The target is UPF0122 protein HMPREF1092_00999 from Clostridium.

Target sequence: MEDRVEVSLLMDCYSPLLTEKQRNIMEMYYNEDLSLAEIAEINKTSRQAIHDVIKRCSKQLLAYENKLNLLQKSLNREEKIISILDDLKKKYSINTEEYDMLKEELEDL

Starting antibody Fv, numbered sequentially along each chain: VH: EVKLVESGGGLVAPGGSLKLSCAASGFSSEFGFMSWVRQTPEKRLEWVAYILFVVNKTYYPDTVKGRFTISRDNAKNTLYLQMSSLKSEDTAIYYCIRLGNNASYWGQGTTLTVSS VL: DVLMTQTPLSLPVSLGDQASISCRSSQTLLNKRGNYLFEWYLQKPGQSPKLLIYRVSKRASGVPDRFSGSGSGTDFTLKISRVEAEDLGVYYCFQLYRHRLTFGGGTKLEIK

Modelled complex:
Amino acid sequence: MEDRVEVSLLMDCYSPLLTEKQRNIMEMYYNEDLSLAEIAEINKTSRQAIHDVIKRCSKQLLAYENKLNLLQKSLNREEKIISILDDLKKKYSINTEEYDMLKEELEDL
Amino acid sequence: EVKLVESGGGLVAPGGSLKLSCAASGFSSEFGFMSWVRQTPEKRLEWVAYILFVVNKTYYPDTVKGRFTISRDNAKNTLYLQMSSLKSEDTAIYYCIRLGNNASYWGQGTTLTVSS
Amino acid sequence: DVLMTQTPLSLPVSLGDQASISCRSSQTLLNKRGNYLFEWYLQKPGQSPKLLIYRVSKRASGVPDRFSGSGSGTDFTLKISRVEAEDLGVYYCFQLYRHRLTFGGGTKLEIK
């Protein structure tokens, strides 16, 4: 099964493009740490069927990123924001609290 | 069967260069969070690089930025750490790591000694 | 960067004792999804570190139920309810937050 770090990052970008059922299964597995057997019981299906849904959704998320590059753009934007804020902190002596507040607001856009 | 095997460690003079390899098996090549982590003689664990496979994005702490480069060869299922401008404080055991969903995989480590 | 302060540095115990190890971060580790990527590792002599606890409180496969993890925000704790000889070694906390990995300084669990 695909690692949680990259799947979670892709879900942040593309979960609205999944069906509600797909999104719920992916959240149960990757965010709530439910086992395949537990998810299968909740969804009244086999463990293998849940495994296949998760694998298919992971490939679908990857396909969205290959076409749209939203995760790549988001990570590049975060890097650029940090670079600009670091330059401003040096030039204008922005304290750590102000720096952290600005960084958080800019990253939440 | 998941397996990580590091190689390429050795003795290097200060200012020298060395390239570490990590042969990976039992993993998908499309997704991956892989990292190099070192353990100093004082037993501290320190991250030195990681890569996200999906976006091919790399990250480094300030202590090695500009001196170390993480990369991969998908055809060979191999992760690399190119190190340059080596310092005595880079002396450590270097581990290759993969962080999975509910598991963490570590190799056995390869030792770098930077000494004159 | 996030600083991870692990206490105590050395924890002498008798077999059968309860042990408690603390890890404190310099800032909250809560991510945007409401989760922590926070782990505990045990390194026995001559071995690479092995995962004990992931996601703050989930035991890795094969880890006995005498190990438990808890915490939130900046404060995290590993407890061992009854220390056995196989539990001796160095314990590390670990986190991934905002593209940076940080380990605690280690706690050596050893016999009195």

All structures and all effects of the edits described here are computed predictions, not measurements.

## Mutant 1: VH N101Q

VH Asn101, in CDR-H3, rests against target Tyr29 and Tyr30 and hydrogen-bonds to Tyr29 and, through its backbone, Arg4. With N101Q in place, the target is predicted to be engaged about as well as by the starting design, which remains the current lead. The longer amide reaches target Asp33 and the Tyr29 backbone, while VL Asn35 loses its hydrogen bond to target Asn31. The gains and losses may cancel.

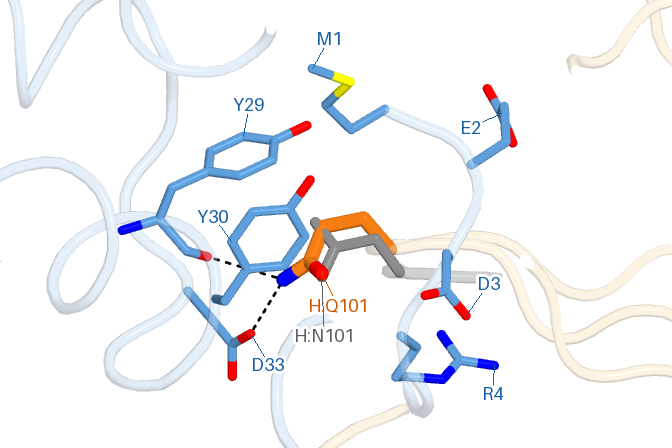
VH N101Q, with the old side chain in gray, the new one in orange, and target residues including Arg4, Tyr29, Tyr30 and Asp33 in blue. Here and below, any dashes link polar atoms that lie close in one sampled model; the text goes by what most predictions agree on, which may be fewer bonds.

## Mutant 2: VH S28D and K57S

VH Ser28, in CDR-H1, only grazes target Glu2. VH Lys57, in CDR-H2, lies against target Leu75, hydrogen-bonds to Asn76 and forms a salt bridge with Glu79. The S28D/K57S variant is predicted to bind the target far worse than the current lead. VH Ser57 manages only a hydrogen bond to target Gln72, and VH Asp28 makes no lasting contact. Losing a long, positive side chain beside an acidic residue is a plausible cause, though neither edit is tested alone.

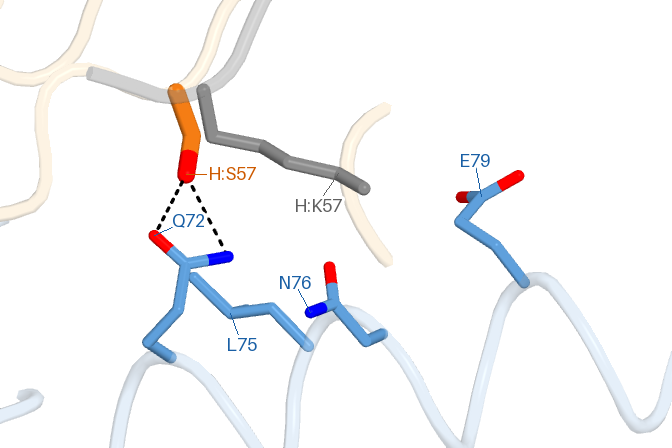
VH K57S beside target Gln72, Leu75, Asn76 and Glu79.

## Mutant 3: VL Y54W and L96M

VL Tyr54, a framework residue, brushes target Asp33, and VL Leu96, in CDR-L3, contacts target Val5. Once Y54W and L96M are made, the binder is expected to grip the target about as tightly as the current lead does. Tryptophan spreads over target Arg4 and Asp33, and methionine preserves the Val5 contact. Both exchanges appear conservative enough to be tolerated, but neither is kept.

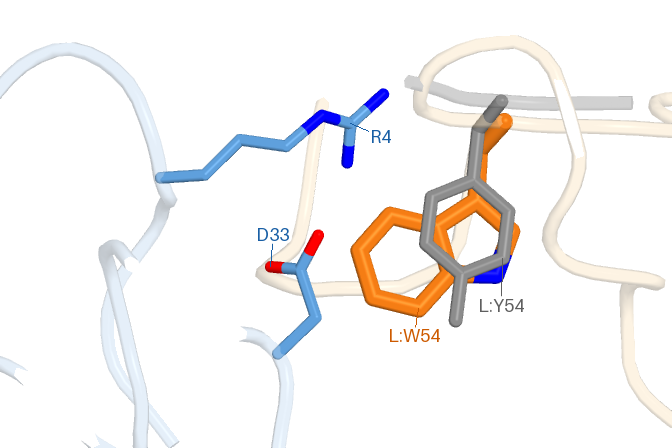
VL Y54W beside target Arg4 and Asp33.

## Mutant 4: VH K57R and L99Y

VH Lys57 spans target Leu75, Asn76 and Glu79, whereas VH Leu99, in CDR-H3, scarcely reaches target Asp3 and Val5. With K57R and L99Y in place, the target is predicted to be engaged better than by the current lead, and both edits are carried forward.

Arginine retains the lysine's partners and adds packing and a hydrogen bond to target Gln72. VH Tyr99 only skims target Asp3, but the neighbouring VH Gly100 gains a main-chain hydrogen bond with target Arg4. The broad guanidinium group probably suits this polar, acidic stretch of helix, although the tyrosine could also contribute by adjusting CDR-H3.

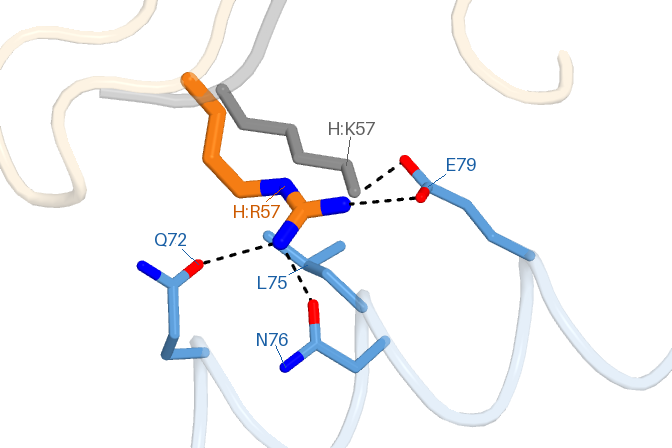
VH K57R beside target Gln72, Leu75, Asn76 and Glu79.

## Mutant 5: VH L52I and N101Q

VH Leu52, in CDR-H2, lies against target Glu6, and VH Asn101 contacts target Arg4, Tyr29 and Tyr30. The L52I/N101Q variant is modelled as binding the target far worse than the current lead. Both new side chains keep their packing partners, but backbone hydrogen bonds disappear between VH Gln101 and target Arg4 and between VH Phe33 and target Glu6. Since N101Q was tolerated earlier, suspicion falls on isoleucine, whose branch near the backbone may disturb the loops around Glu6.

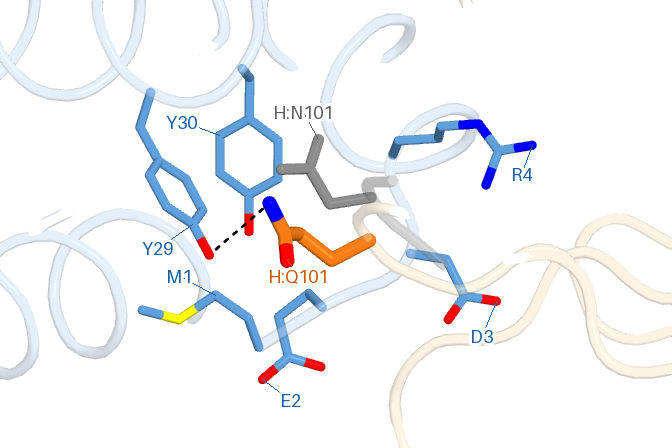
VH N101Q near target Asp3, Arg4, Tyr29 and Tyr30.

## Mutant 6: VH F31V

VH Phe31, in CDR-H1, sits among target Glu2, Leu10, Ser58 and Leu62. Once F31V is made, the binder is expected to grip the target far more loosely than the current lead does. Valine touches only target Glu6, and VH Phe33 loses its backbone hydrogen bonds to target Asp3 and Glu6. The ring evidently matters, probably because it reaches a hydrophobic patch between helices and steadies the rest of its loop.

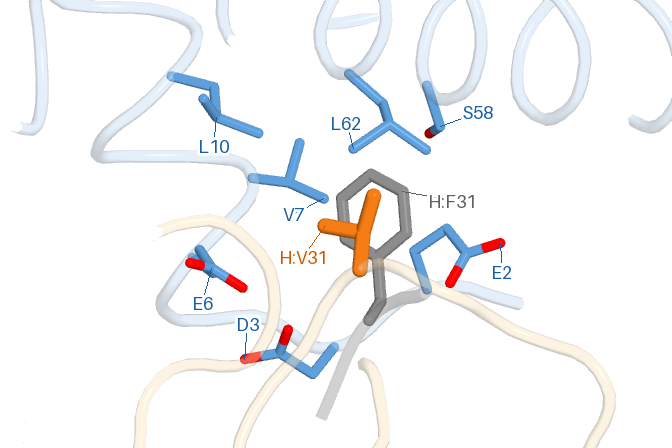
VH F31V among target Glu2, Glu6, Leu10, Ser58 and Leu62.

## Mutant 7: VH F31L and VL R98K

VH Phe31 bridges target Glu2 and Leu10 to Ser58 and Leu62. VL Arg98, in CDR-L3, forms salt bridges with target Glu78 and Glu107 while lying against the like-charged Lys103. With F31L and R98K in place, predicted engagement of the target is far worse than by the current lead. Leucine keeps target Glu2 and Leu10 but misses Ser58 and Leu62, and lysine finds no stable partner. This agrees with a need for the ring's reach, although the lost salt bridges may share the blame.

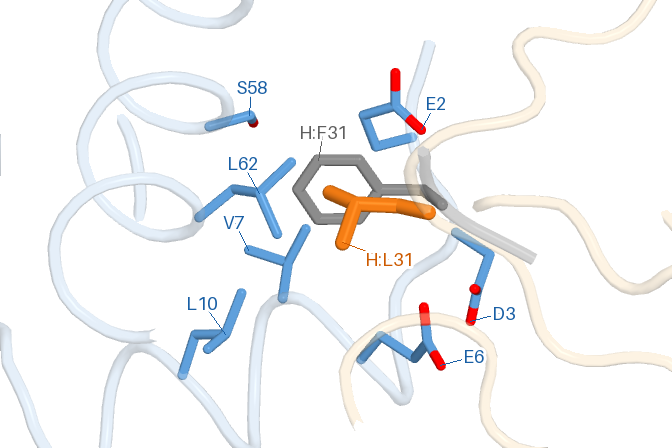
VH F31L among target Glu2, Leu10, Ser58 and Leu62.

## Mutant 8: VH N101Q

In the current lead, VH Asn101 still lies on target Tyr29 and Tyr30, with its backbone bonded to Arg4. The N101Q variant is predicted to bind the target about as well, and is not adopted. Glutamine preserves these contacts and adds a hydrogen bond to the Tyr29 backbone, while other contacts come and go elsewhere. The large loss in mutant 5 therefore seems to require VH L52I, acting alone or with the glutamine.

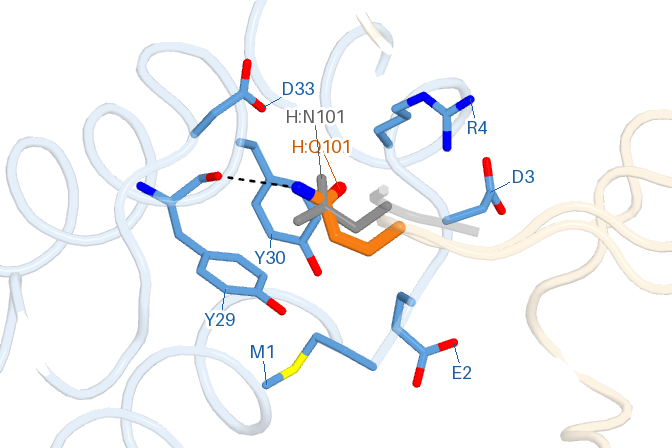
VH N101Q near target Arg4, Tyr29, Tyr30 and Asp33.

## Mutant 9: VH S104N

VH Ser104, in CDR-H3, has no persistent contact with the target. Once S104N is made, the binder is expected to grip the target more tightly than the current lead does, and the edit is retained. Asparagine makes no persistent contact either. Elsewhere, VL Arg33 and Arg55 gain packing against target Ser8 and Asp33, respectively, and other contacts lapse. These shifts do not clearly explain the gain, which may come from loop conformation.

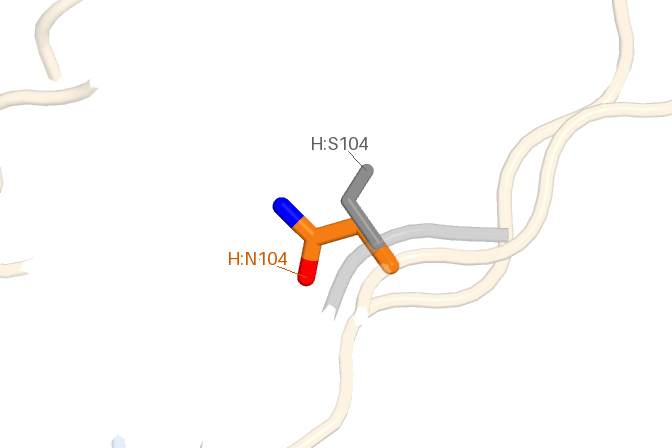
VH S104N, with no target residue near enough to be drawn.

## Mutant 10: VH G32T and V54I

VH Gly32, in CDR-H1, and VH Val54, in CDR-H2, both hydrogen-bond to target Glu6 through their backbones. The valine also lies against target Glu6 and Leu62. The G32T/V54I variant is computed to bind the target far worse than the current lead. Isoleucine additionally reaches target Leu10 and Leu71, but the VH Phe33 backbone releases Glu6. Extra bulk at either position may distort the close fit around this glutamate, outweighing the new hydrophobic contacts.

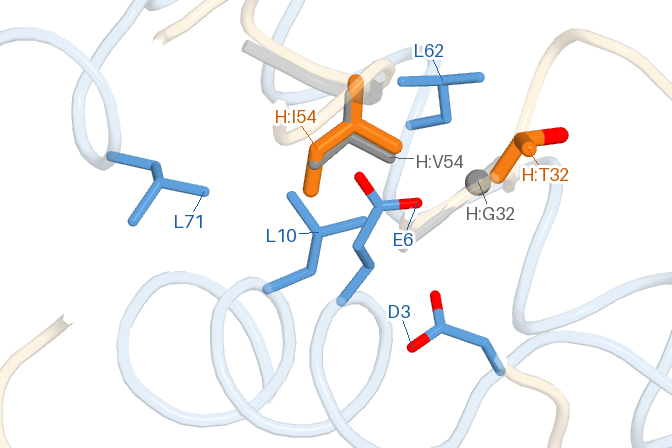
VH G32T and V54I around target Glu6, Leu10, Leu62 and Leu71.

## Mutant 11: VL Y54W

VL Tyr54 now rests against target Arg4. With Y54W in place, the target is predicted to be engaged about as well as by the current lead, so tyrosine stays. Tryptophan keeps target Arg4 and extends to Asp33, with no other contact changing. Either aromatic ring seems adequate beside the arginine.

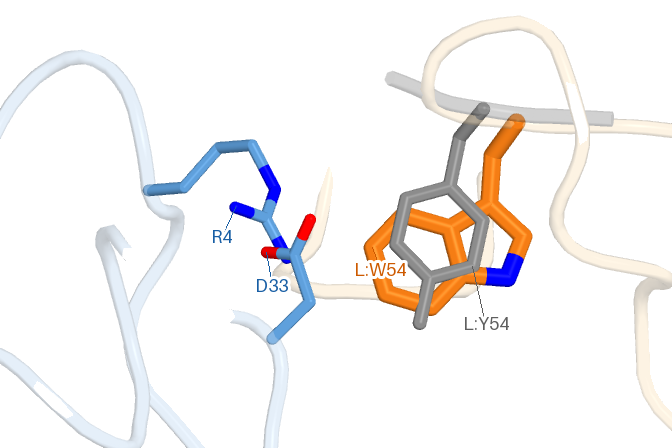
VL Y54W beside target Arg4 and Asp33.

## Mutant 12: VH N101Q and VL R100P

VH Asn101 now touches target Arg4, Tyr29 and Tyr30 and hydrogen-bonds to Arg4 and Tyr29. VL Arg100, in CDR-L3, has no consistent target partner. The N101Q/R100P variant is predicted to bind the target better, and becomes the current lead.

Glutamine leaves target Arg4, stays on the tyrosines, and hydrogen-bonds to Asp33 and the Tyr29 backbone. Proline makes no lasting contact, yet VH Phe31 and Phe33 gain packing against target Glu6, as does VH Leu52 against target Leu9. Because N101Q alone was neutral in earlier leads, the proline may help by stiffening CDR-L3 or removing a charge, but its own contribution is not isolated.

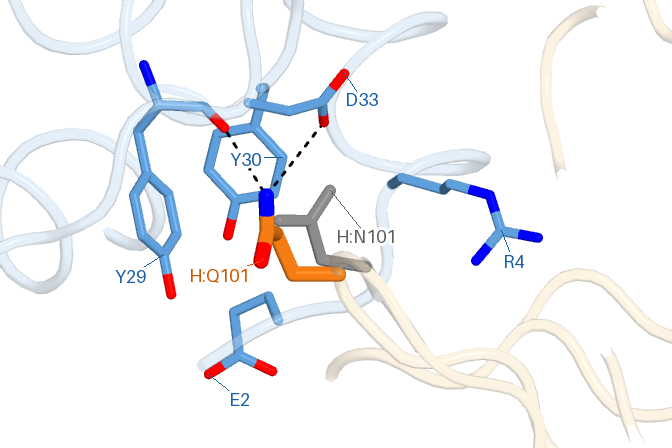
VH N101Q near target Arg4, Tyr29, Tyr30 and Asp33.

## Mutant 13: VH S28G and L52H

VH Ser28 makes only glancing contact with target Glu2, while VH Leu52 lies against target Glu6 and Leu9. Once S28G and L52H are made, the binder is expected to grip the target far more loosely than the current lead does. The complex cannot be modelled reliably, so contacts offer no explanation. A polar ring may fit the leucine's site poorly, or glycine may make CDR-H1 too flexible.

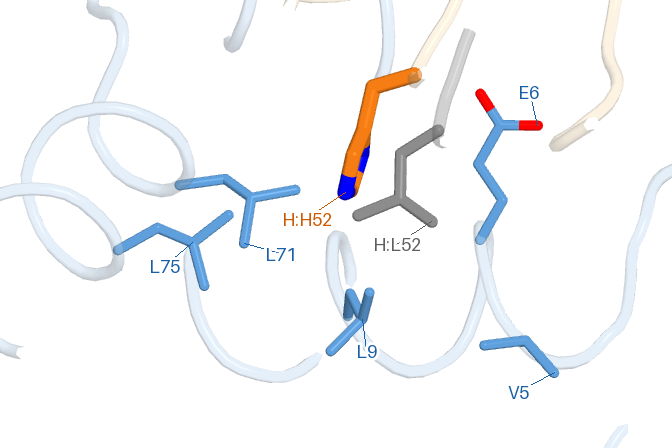
VH L52H near target Val5, Glu6, Leu9, Leu71 and Leu75.

## Mutant 14: VH F33H and G100E

VH Phe33, in CDR-H1, covers target Val5 and Glu6, and its backbone bonds to Asp3 and Glu6. VH Gly100, in CDR-H3, pairs its main chain with that of target Arg4. With F33H and G100E in place, modelled engagement of the target is far worse than by the current lead. Histidine contacts target Asp3 and Val5 but loses Glu6. VH Glu100 retains a backbone hydrogen bond to target Arg4 but loses the main-chain pairing. Either a less hydrophobic ring or a side chain in the glycine's place could be responsible.

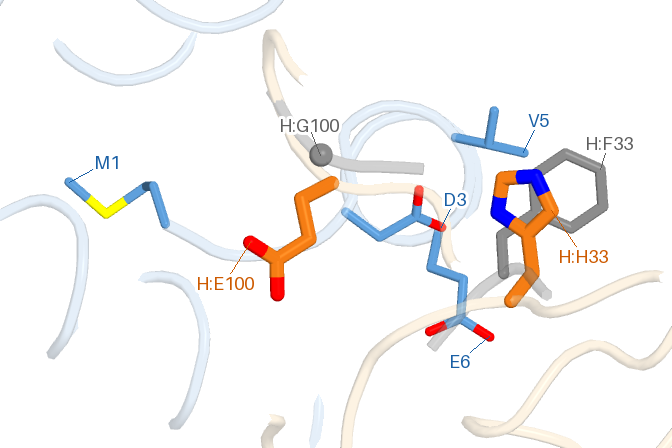
VH F33H and G100E near target Asp3, Val5 and Glu6.

## Mutant 15: VH F33Y

This edit adds a hydroxyl to VH Phe33, whose ring lies on target Val5 and Glu6. The F33Y variant is predicted to bind the target worse than the current lead. Tyrosine keeps the same contacts, but VH Leu52 parts from target Glu6, and VH Tyr99 and Ala103 lose contacts with target Arg4. The hydroxyl may displace its neighbours, suggesting, as the histidine does, that this site prefers a nonpolar ring.

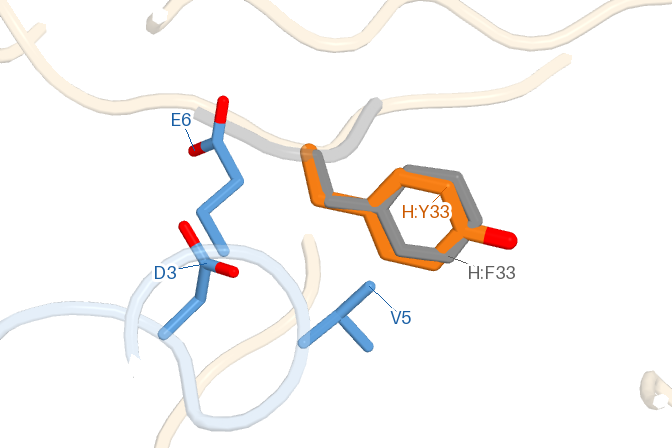
VH F33Y beside target Asp3, Val5 and Glu6.

## Mutant 16: VH F31W and L52W

VH Phe31 is surrounded by target Glu2, Glu6, Val7, Leu10, Ser58 and Leu62, and VH Leu52 touches target Glu6 and Leu9. Once F31W and L52W are made, the binder's predicted grip on the target is far looser than that of the current lead. No dependable arrangement of the complex emerges. One or both tryptophans may be too large, but there are no contacts to confirm this.

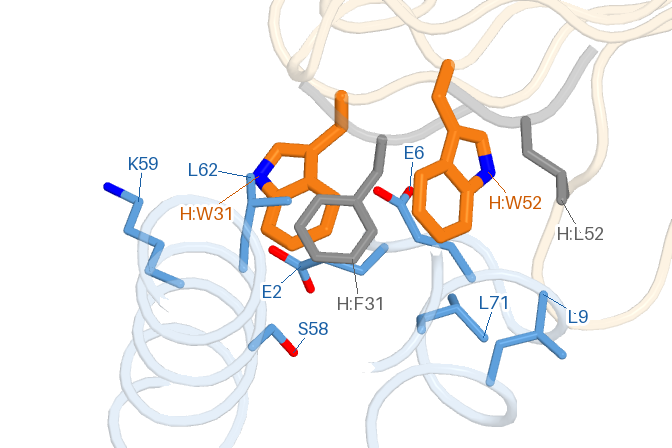
VH F31W and L52W among target Glu6, Leu9, Ser58, Leu62 and Leu71.

## Mutant 17: VH G32K and VL Y54E

The VH Gly32 backbone bonds to target Glu6, while VL Tyr54 lies across target Arg4 and Asp33 and hydrogen-bonds to the latter. With G32K and Y54E in place, the target is predicted to be engaged far worse than by the current lead. VH Lys32 only grazes target Asp3 and Glu6, and neither its backbone nor that of VH Phe33 still bonds to Glu6. VL Glu54 gains a salt bridge with target Arg4 but sits near the negative Asp33. Crowding in CDR-H1 and charge repulsion are both plausible causes.

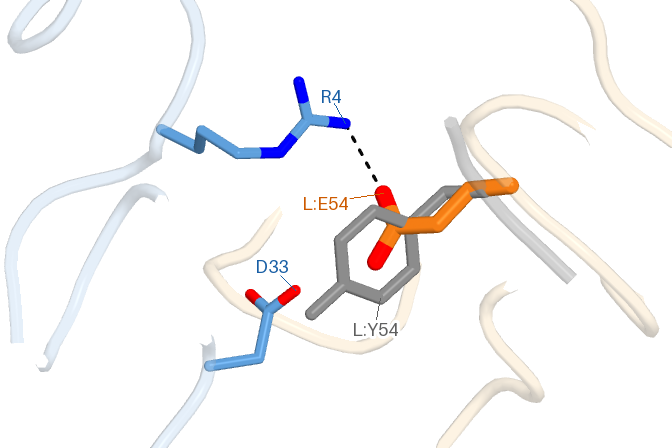
VL Y54E beside target Arg4 and Asp33.

## The resulting design

The best design overall is mutant 12, which carries VH K57R, L99Y, N101Q and S104N together with VL R100P. It is predicted to bind far better than the starting Fv, and its interface is modelled with confidence.

Final sequence: VH: EVKLVESGGGLVAPGGSLKLSCAASGFSSEFGFMSWVRQTPEKRLEWVAYILFVVNRTYYPDTVKGRFTISRDNAKNTLYLQMSSLKSEDTAIYYCIRYGQNANYWGQGTTLTVSS VL: DVLMTQTPLSLPVSLGDQASISCRSSQTLLNKRGNYLFEWYLQKPGQSPKLLIYRVSKRASGVPDRFSGSGSGTDFTLKISRVEAEDLGVYYCFQLYRHPLTFGGGTKLEIK

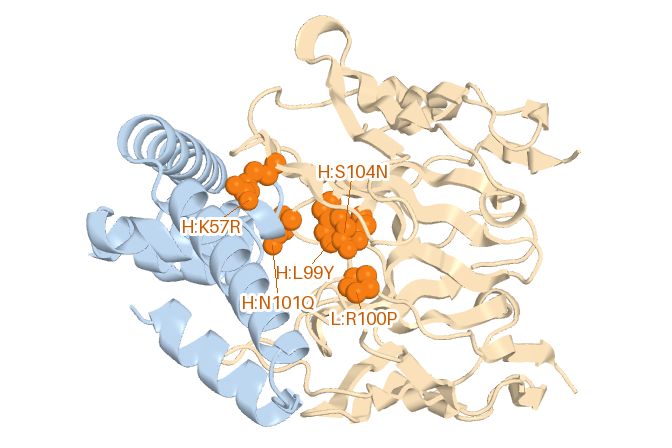
The whole final complex, with the target in pale blue, the binder in pale orange and the side chains that differ from the start as orange spheres.

The predictions favor a binder that surrounds target Glu6 with backbone hydrogen bonds from VH Gly32, Phe33, Phe53 and Val54, flanked by closely fitting hydrophobic side chains. The clearest preferences are for phenylalanine at VH 31, reaching target Leu10 and Leu62, and at VH 33, covering target Val5. Paired edits also support leucine at VH 52 and glycine at VH 32 and 100.

Around this core, the favored design places a long, positive side chain at VH 57 against target Gln72, Asn76 and Glu79. It encloses target Arg4 with VL Glu39, an aromatic ring at VL 54, and CDR-H3, where VH Tyr99 and Asn104 both contact it in the final model. Either amide serves at VH 101, and proline at VL 100 may help indirectly. The predictions argue against shrinking VH 31 or adding polarity at VH 33. Less certainly, they also disfavor reshaping VH 52, shortening VH 57, placing an acid near target Asp33, and crowding the loops that hold target Glu6.